Side-chain swaps in a nanobody against an SH3 protein

The target is the ligand-binding protein SH3 from an Acidobacteriota bacterium.

Target sequence: MQTPHRKVRIKLEHRIEYPDPIRVEAGERVNVGREDADSPGWKWCKAADGREGWVPVELLSGEGAEATVLQDYSARELEVRPGEEVIVEEARHDWLLVRNGEGKRGWIPAWNTEPL

Starting nanobody, numbered sequentially along the chain: QVQLVESGGGSVQAGGSLRLSCAASGYGLEYFIFGWFRQAPGKEREGVAALSAKSGSPYYADSVKGRFTVSLDNAKNTVYLQMNSLKPEDTALYYCAARVYSRGFSLRASRYSYWGQGTQVTVSA

A model of the two together, with the target as the first chain:
């Protein structure tokens, strides 16, 4: 453990739609889709195994319809309810990779949270 | 945490217009996507339109594109659905729904966490 992790409180519920979204390793090729106007920094990608999900643009090699993924990445999201406290492990483009008290990890929107 | 109350439903002849209103209250409304859904008897609930409170960007189902307009009045925290050129097949119970902004628009009902009670729209031939 090299960096202290900050803790945040959930103020807005987050629910997920995809229970098994894209998971890729560094060096994998993916098809790169559209970016949503409200989600700058994220592109919808499809892996060779058919799984799809949002991938941070900085993890994709350049621009185009196909890209090489530059590091291991999982698009898994975490369902959270108001009042929960979670540990922030990573932040990208207004989303937080968090870990809850049960040890489960996943992405949630940063605006669903408030500092402790 | 978010409460939604629809109004403006009613009966109208084919070719007519109605404007639905959805009064929203709660915390963090500027971080929400608001959606309009409808359900006809014996059918699944379907998405009609959605609007990002953050950017004002709208999204429409193909069946209503060019006829319906979704808009937001930030001062009143009210989402509108202007329905023009109404057809009998637009007859349904119309729901306002909200979800916290997430990556990508969706007209899938399962992605919306907060729902209003619904307002009936009836379009006669």
């Amino acid at each position: 453990m090299q960096t202290p992790h900050r803790k945040v409180r959930i103020k807005l519920e987050h629910r997920i739609e995809y229970p098994d979204p894209i998971r890729v390793e560094a060096g994998e090729r993916v098809n790169v889709g559209r970016e949503d106007a409200d989600s700058p920094g994220w592109k919808w990608c499809k892996a060779a195994d058919g799984r799809e999900g949002w991938v941070p643009v900085e993890l994709l090699s350049g621009e185009g319809a196909e890209a090489t993924v530059l590091q291991d990445y999982s698009a898994r999201e975490l369902e959270v309810r108001p009042g929960e406290e979670v540990i922030v492990e990573e932040a990208r483009h207004d989303w937080l990779l968090v870990r809850n008290g049960e040890g489960k990890r996943g992405w949630i929107p940063a605006w669903n949270t408030e500092p402790l | 945490q978010v409460q939604l109350v629809e109004s403006g439903g009613g009966s109208v002849q084919a070719g007519g217009s109605l404007r639905l209103s959805c009064a929203a209250s709660g915390y963090g409304l500027e971080y929400f996507i608001f959606g309009w859904f409808r359900q006809a008897p014996g059918k699944e609930r379907e998405g009609v339109a959605a609007l990002s409170a953050k950017s004002g960007s709208p999204y429409y189902a193909d069946s209503v594109k060019g006829r319906f307009t979704v808009s937001l009045d930030n001062a009143k925290n009210t989402v509108y659905l202007q329905m023009n050129s109404l057809k009998p097949e637009d007859t349904a119970l119309y729901y306002c729904a909200a979800r916290v902004y997430s990556r990508g628009f969706s007209l899938r009902a399962s992605r919306y966490s907060y729902w209003g009670q619904g307002t009936q729209v009836t379009v006669s031939a």

However plausible they seem, the structures and binding effects described here are predictions, not measurements.

Round 1 puts proline in place of Arg103, in the nanobody's CDR3 loop. Predicted binding is reduced, so the starting design remains the parent sequence, the one on which the next swap is made. Neither version can be placed reliably on the target, leaving no contacts to explain the result.

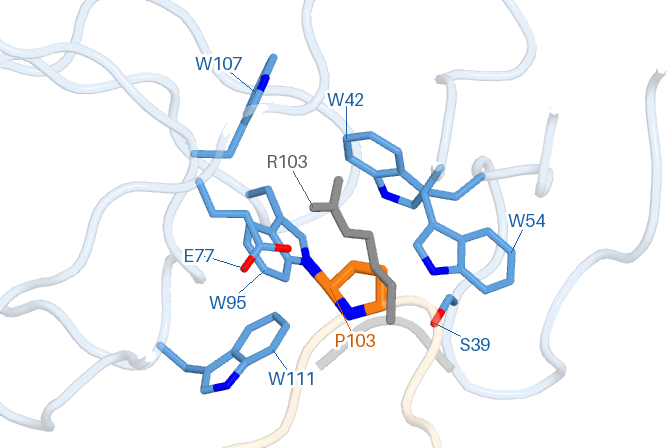
Proline (orange) in place of binder Arg103 (gray), with target residues in blue, including Trp42, Trp54, Glu77 and Trp95. These views use one predicted model apiece and draw its polar contacts as dashes; the text follows the consensus of the predictions, so the two can differ.

Round 2 combines glutamate in place of Ser52 in CDR2 with three CDR3 swaps: proline in place of Val100, asparagine in place of Phe105 and glutamine in place of Ser106. Computed binding goes down, and the set is dropped. The binding geometry is still uncertain, and no single swap can be blamed.

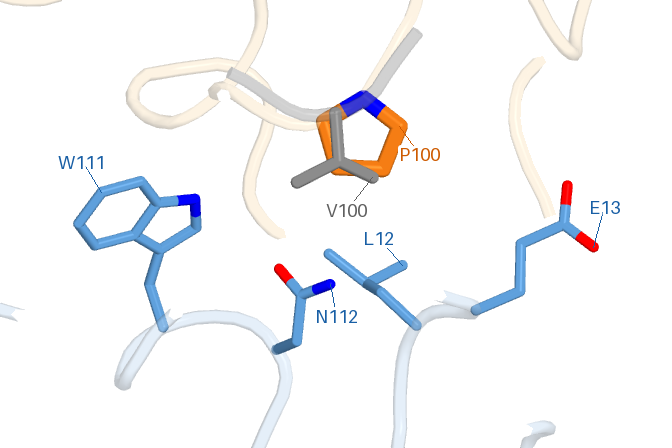
Proline in place of binder Val100, near target Leu12, Glu13, Trp111 and Asn112.

In round 3, aspartate goes in place of Ser110 in CDR3. Predicted affinity rises, and the swap enters the parent sequence. The nanobody now has a credible position on the target, with the backbone of Asp110 hydrogen-bonding to target Arg15. A negative charge may be welcome near that arginine, but a backbone bond does not explain why this side chain is preferred.

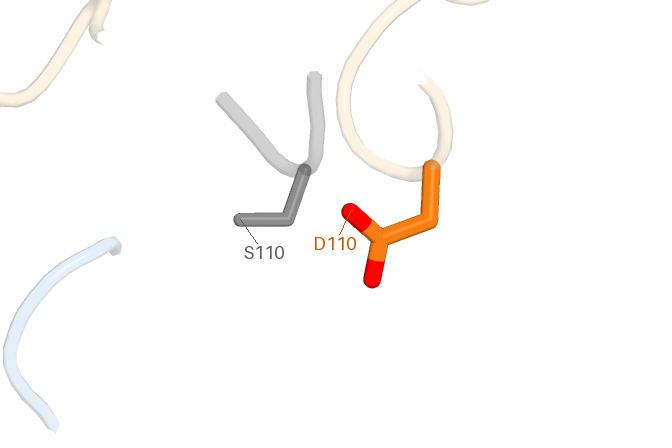
Aspartate in place of binder Ser110, with no target residue close enough to be drawn.

Round 4 tries isoleucine in place of Tyr31 in CDR1. Predicted affinity falls sharply, and tyrosine stays. Its ring rests against target Leu12 and Trp111, whereas with isoleucine the complex is no longer well defined. Isoleucine is hydrophobic too, so this patch probably calls for the reach and flat face of a ring.

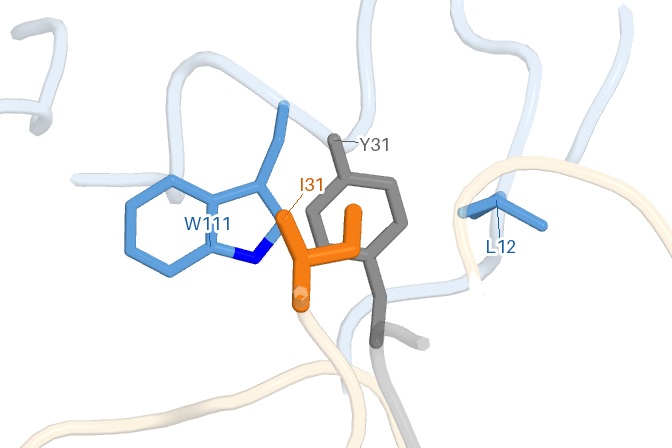
Isoleucine in place of binder Tyr31, beside target Leu12 and Trp111.

With glycine in place of Ser52 in CDR2, round 5 sends computed binding far down, and the parent sequence stands. The serine hydrogen-bonds to target Asp38, while the glycine variant has no reliable placement. Glycine removes the hydroxyl and makes the backbone more flexible, either of which could unsettle the loop.

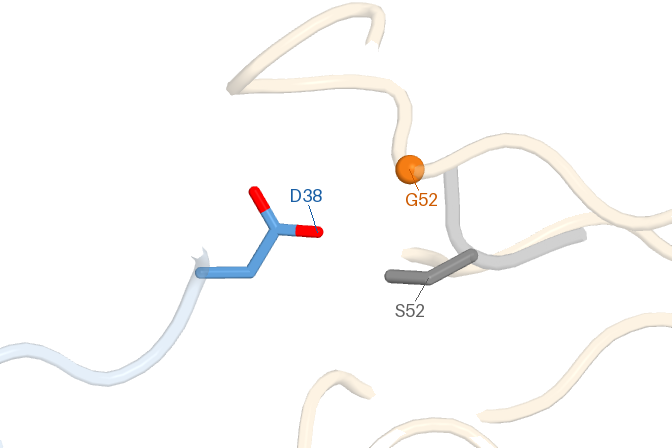
Glycine in place of binder Ser52, beside target Asp38.

Round 6 puts lysine in place of Arg103 in CDR3. The swap is expected to hurt and is not kept. Arginine lies against target Trp42, Trp54 and Trp95 and forms a salt bridge with Asp36. Lysine meets the same tryptophans and target Ser39, but pairs with Glu77. Although hydrogen bonds appear elsewhere, binder Val100 loses target Glu13, and binder Ser102 and Arg111 lose their interactions with target Glu17. Arginine's flat guanidinium group may suit the aromatic cluster better and hold the rest of the loop in position.

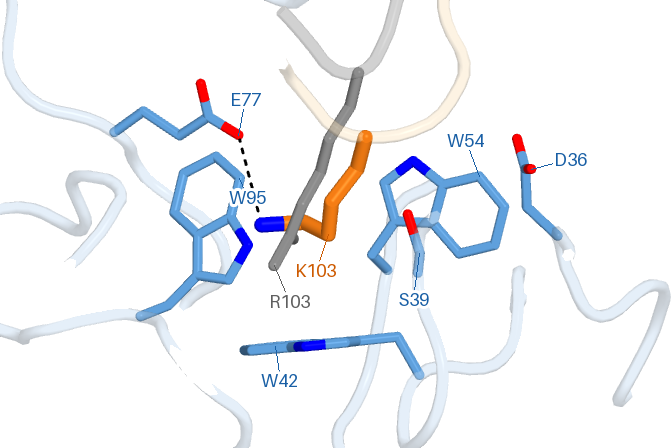
Lysine in place of binder Arg103, among target Asp36, Trp42, Trp54, Glu77 and Trp95.

Round 7 tries threonine in place of Ser52 in CDR2. Predicted binding is improved, and threonine is carried forward. It preserves the hydrogen bond to target Asp38 and also fits closely against that residue. Read alongside the glycine result, this suggests that the hydroxyl is useful here and that an added methyl group fills spare room.

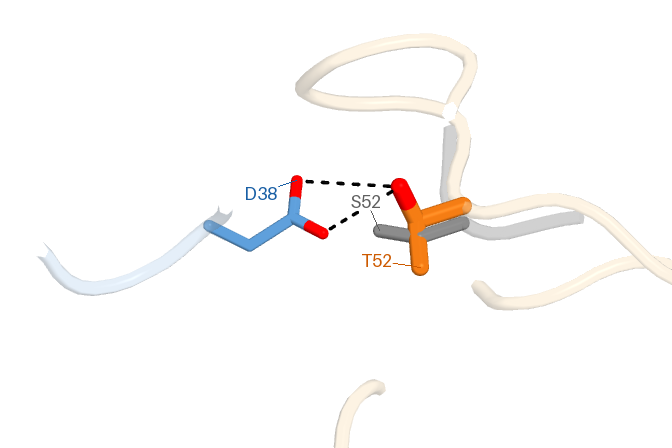
Threonine in place of binder Ser52, beside target Asp38.

In round 8, tyrosine goes in place of Gly104 in CDR3. Computed binding goes up, giving a new parent sequence. Glycine only grazes target Glu17 and Tyr18, while tyrosine presses against both and reaches Trp44, Trp54 and Glu77. Elsewhere, binder Tyr101 gains contact with target Trp95, and binder Arg111 no longer sits close to the like charge of target Arg15. The likely benefit is that a ring covers aromatic surface that glycine leaves unused.

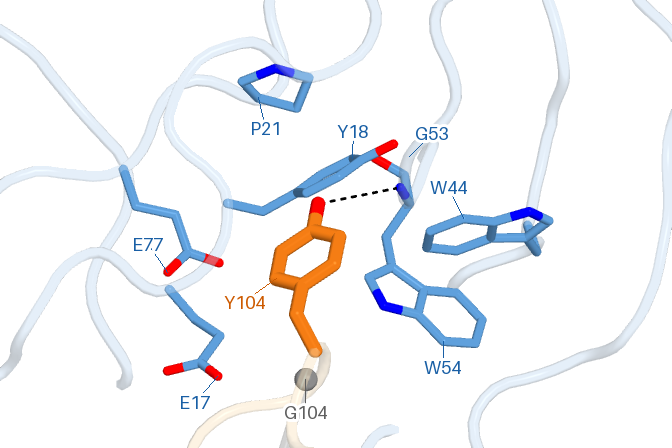
Tyrosine in place of binder Gly104, near target Glu17, Tyr18, Trp44, Trp54 and Glu77.

Round 9 changes all three loops: tyrosine in place of Phe32 in CDR1, methionine in place of Ser55 and threonine in place of Ser57 in CDR2, and arginine in place of Ser106 in CDR3. Predicted affinity rises, and all four are kept.

Where Ser106 has no lasting contact, Arg106 forms salt bridges with target Asp36 and Asp38, a natural match for this acidic loop. Binder Thr57 nestles against Asp38 and hydrogen-bonds to it, where serine only brushes the surface. Binder Met55 stays against Asp38 but gives up serine's hydrogen bonds, and Tyr32 loses phenylalanine's faint contact with target Leu12. Elsewhere, binder Tyr59 bonds to target Asp36 and binder Ser102 and Phe105 settle against target Glu17, while binder Lys54 and Tyr104 let go of target Asp38 and Glu77, respectively. Better pairing with the acidic loop is a plausible explanation, but the credit belongs to the set.

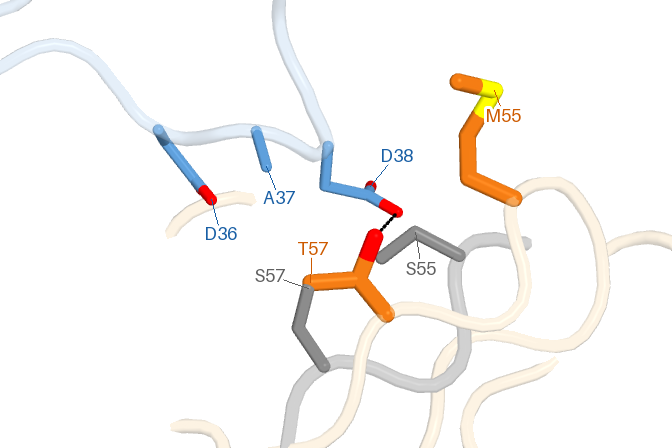
Methionine in place of binder Ser55 and threonine in place of Ser57, beside target Asp36, Ala37 and Asp38.

Round 10 puts tyrosine in place of Val100 in CDR3. Predicted binding is reduced, so valine remains. Valine touches target Glu13, and tyrosine adds Leu12 to that. The contacts do not explain the decline, though a ring may be harder to accommodate than a compact, branched side chain.

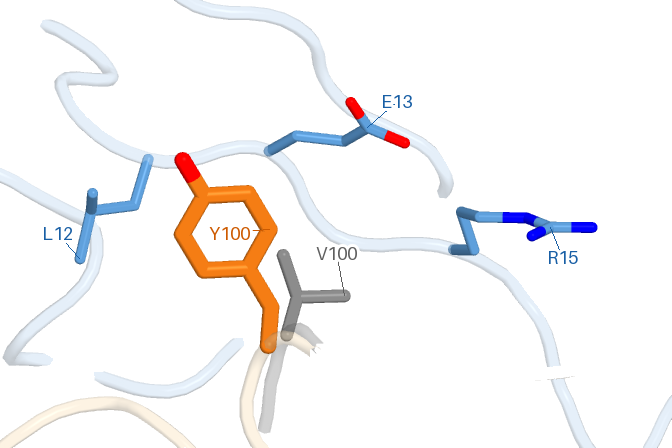
Tyrosine in place of binder Val100, near target Leu12, Glu13 and Arg15.

Tyrosine in place of Ser102, also in CDR3, is the swap in round 11. Computed binding drops steeply, and it is discarded. Serine simply rests against target Glu17. Tyrosine touches His14, Glu17 and Glu77 on the target, with hydrogen bonds to Glu77 and the backbone of Glu17 and Tyr18, and CDR2 gains contacts too. However, binder Val100 leaves target Glu13, binder Tyr101 loses its hydrogen bond to target Asp38, and binder Tyr104 leaves target Glu17. The bulky ring seems to make its own contacts at its neighbors' expense.

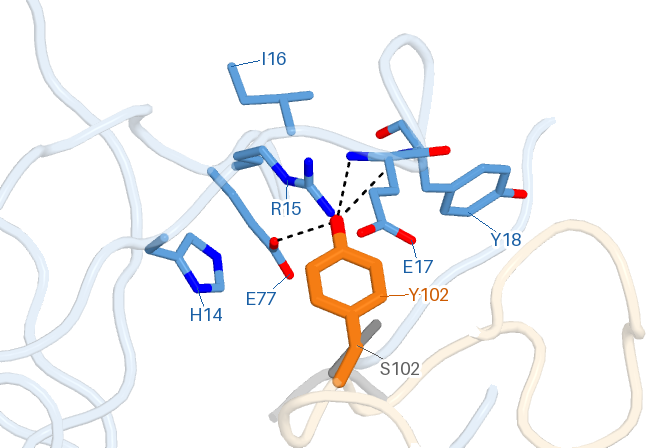
Tyrosine in place of binder Ser102, near target His14, Glu17, Tyr18 and Glu77.

Round 12 tries isoleucine in place of Tyr101 in CDR3. This is expected to hurt badly, and the parent sequence is retained. Tyrosine lies against target Asp38, Trp95 and Trp111 and hydrogen-bonds to the aspartate. Isoleucine keeps only Trp111, and binder Lys54, Val100 and Ser102 lose packing, despite new hydrogen bonds from Tyr59 and Ser102. Tyrosine appears to do two jobs, offering a ring to the tryptophans and a hydroxyl to the acid, and isoleucine has neither group.

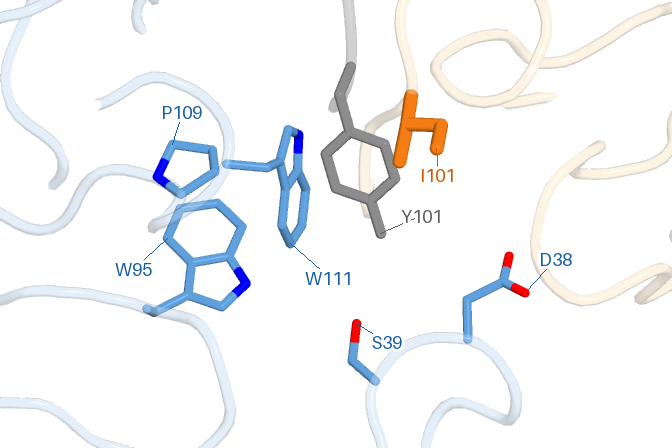
Isoleucine in place of binder Tyr101, near target Asp38, Trp95, Pro109 and Trp111.

Round 13 puts serine in place of each of Thr52, Met55 and Thr57 in CDR2, along with glycine in place of Ser102 in CDR3. Predicted affinity falls a long way, and none is kept. Ser55 regains a hydrogen bond to target Asp38, but Ser52 and Ser57 hardly reach that residue, and Gly102 only skims target Glu17. The backbones of binder Arg103 and Tyr104 now bond to Glu17, while binder Arg111 loses its salt bridge there. A looser fit around Asp38 may contribute, but its effect cannot be separated from that of the glycine.

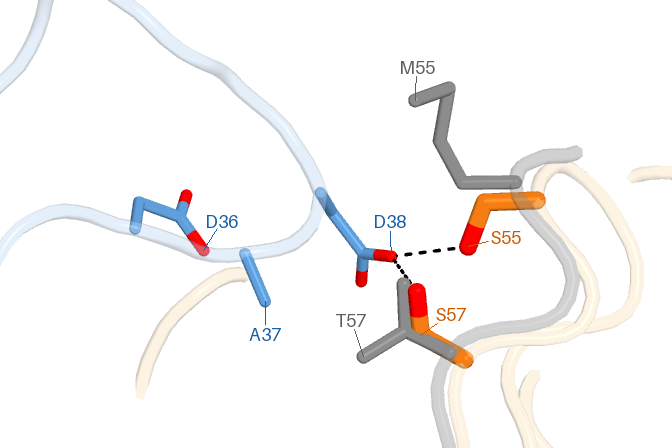
Serine in place of binder Thr57 and Met55, beside target Asp36, Ala37 and Asp38.

In round 14, glutamate goes in place of Thr57 in CDR2. Computed binding goes down, and threonine stays. Glutamate touches target Ala37 and Asp38 but lacks threonine's hydrogen bond to the latter. Binder Tyr101 also shifts its bond from Asp38 to target Ser39, although binder Tyr59 gains one to Asp38. Trading a hydrogen-bond donor for a negative charge beside an aspartate is the probable cost.

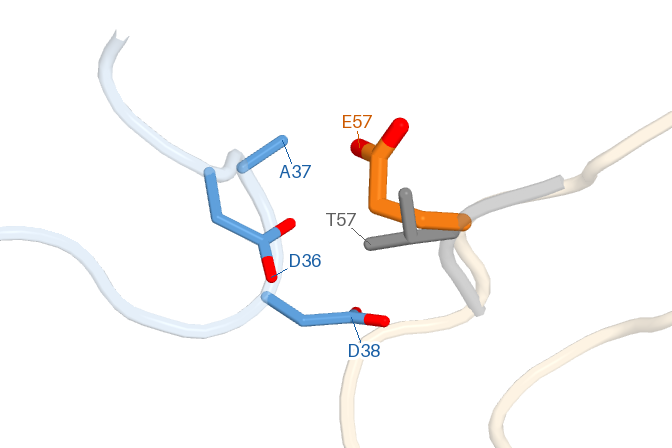
Glutamate in place of binder Thr57, beside target Asp36, Ala37 and Asp38.

Round 15 tries tryptophan in place of Tyr31 in CDR1. Predicted binding is reduced, and the swap is left out. Both rings lean on target Leu12 and Trp111, so the local contacts do not distinguish them. In CDR2, Thr57 loses its packing against target Asp38, and Tyr59 moves its hydrogen bond from target Asp36 to Asp38. The larger ring may alter how the nanobody sits.

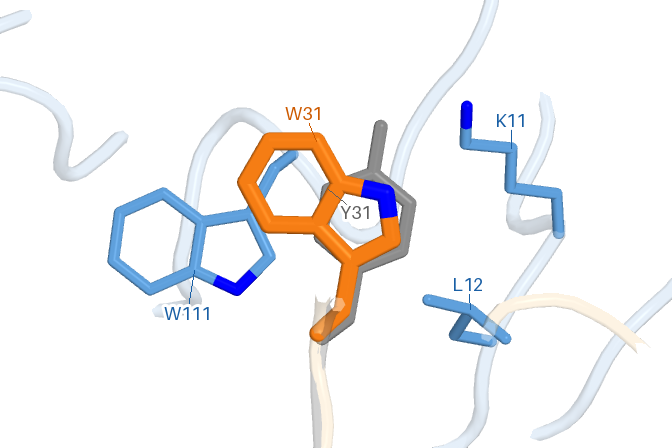
Tryptophan in place of binder Tyr31, beside target Lys11, Leu12 and Trp111.

Round 16 puts tryptophan in place of Tyr104 in CDR3. Predicted affinity falls sharply, so tyrosine remains. Tryptophan covers the same target residues, Glu17, Tyr18, Trp44 and Trp54, and adds a hydrogen bond to Glu77. Binder Tyr101 gains a bond to target Ser39, while binder Tyr59 loses its bond to target Asp36. These changes do not account for so large a decline, though the bigger ring may fit less comfortably.

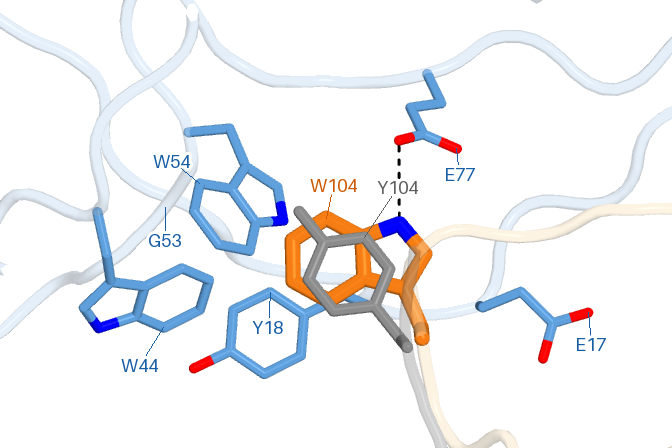
Tryptophan in place of binder Tyr104, near target Glu17, Tyr18, Trp44, Trp54 and Glu77.

The best design overall is the parent sequence from round 9, which differs from the start by carrying Tyr32, Thr52, Met55, Thr57, Tyr104, Arg106 and Asp110. Its predicted binding is greatly improved, and its interface is modelled with confidence.

Final sequence: QVQLVESGGGSVQAGGSLRLSCAASGYGLEYYIFGWFRQAPGKEREGVAALTAKMGTPYYADSVKGRFTVSLDNAKNTVYLQMNSLKPEDTALYYCAARVYSRYFRLRADRYSYWGQGTQVTVSA

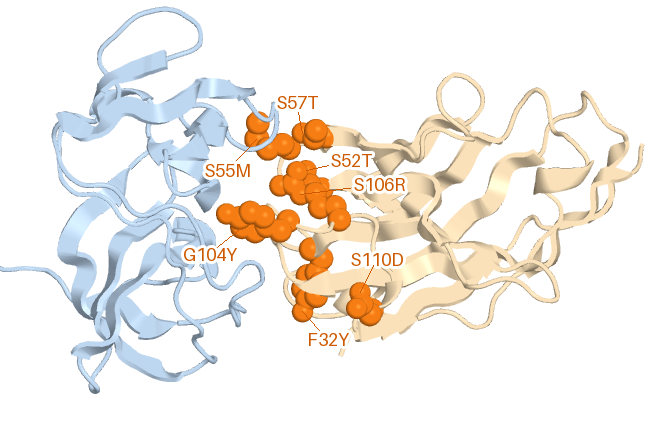
The whole final complex, with the target in pale blue, the binder in pale orange and the side chains that differ from the start as orange spheres.

The predictions favor a binder that covers this target's aromatic surface while offering hydrogen-bond donors and positive charge to its acids. For the aromatic surface, that means binder Tyr31 against target Leu12 and Trp111, binder Tyr101 spanning target Trp95, Trp111 and Asp38, binder Arg103 across target Trp42, Trp54 and Trp95, and binder Tyr104 against target Tyr18, Trp44 and Trp54. Around target Asp36 and Asp38, the favored arrangement has hydroxyls from binder Thr52, Thr57 and Tyr59 and a positive charge from Arg106, although Tyr59 and Arg106 are never tested alone. In the final model, binder Arg99 and Arg111 also pair with target Glu17, and Arg103 with target Glu77. Aspartate is favored at binder position 110, though it has no steady target contact in that model.

The predictions discourage isoleucine at binder positions 31 and 101, tryptophan at 31 and 104, lysine or proline at 103, glycine at 52 and a negative charge at 57. At 100 and 102 they prefer compact valine and serine to tyrosine, even though the larger side chain touches more of the target.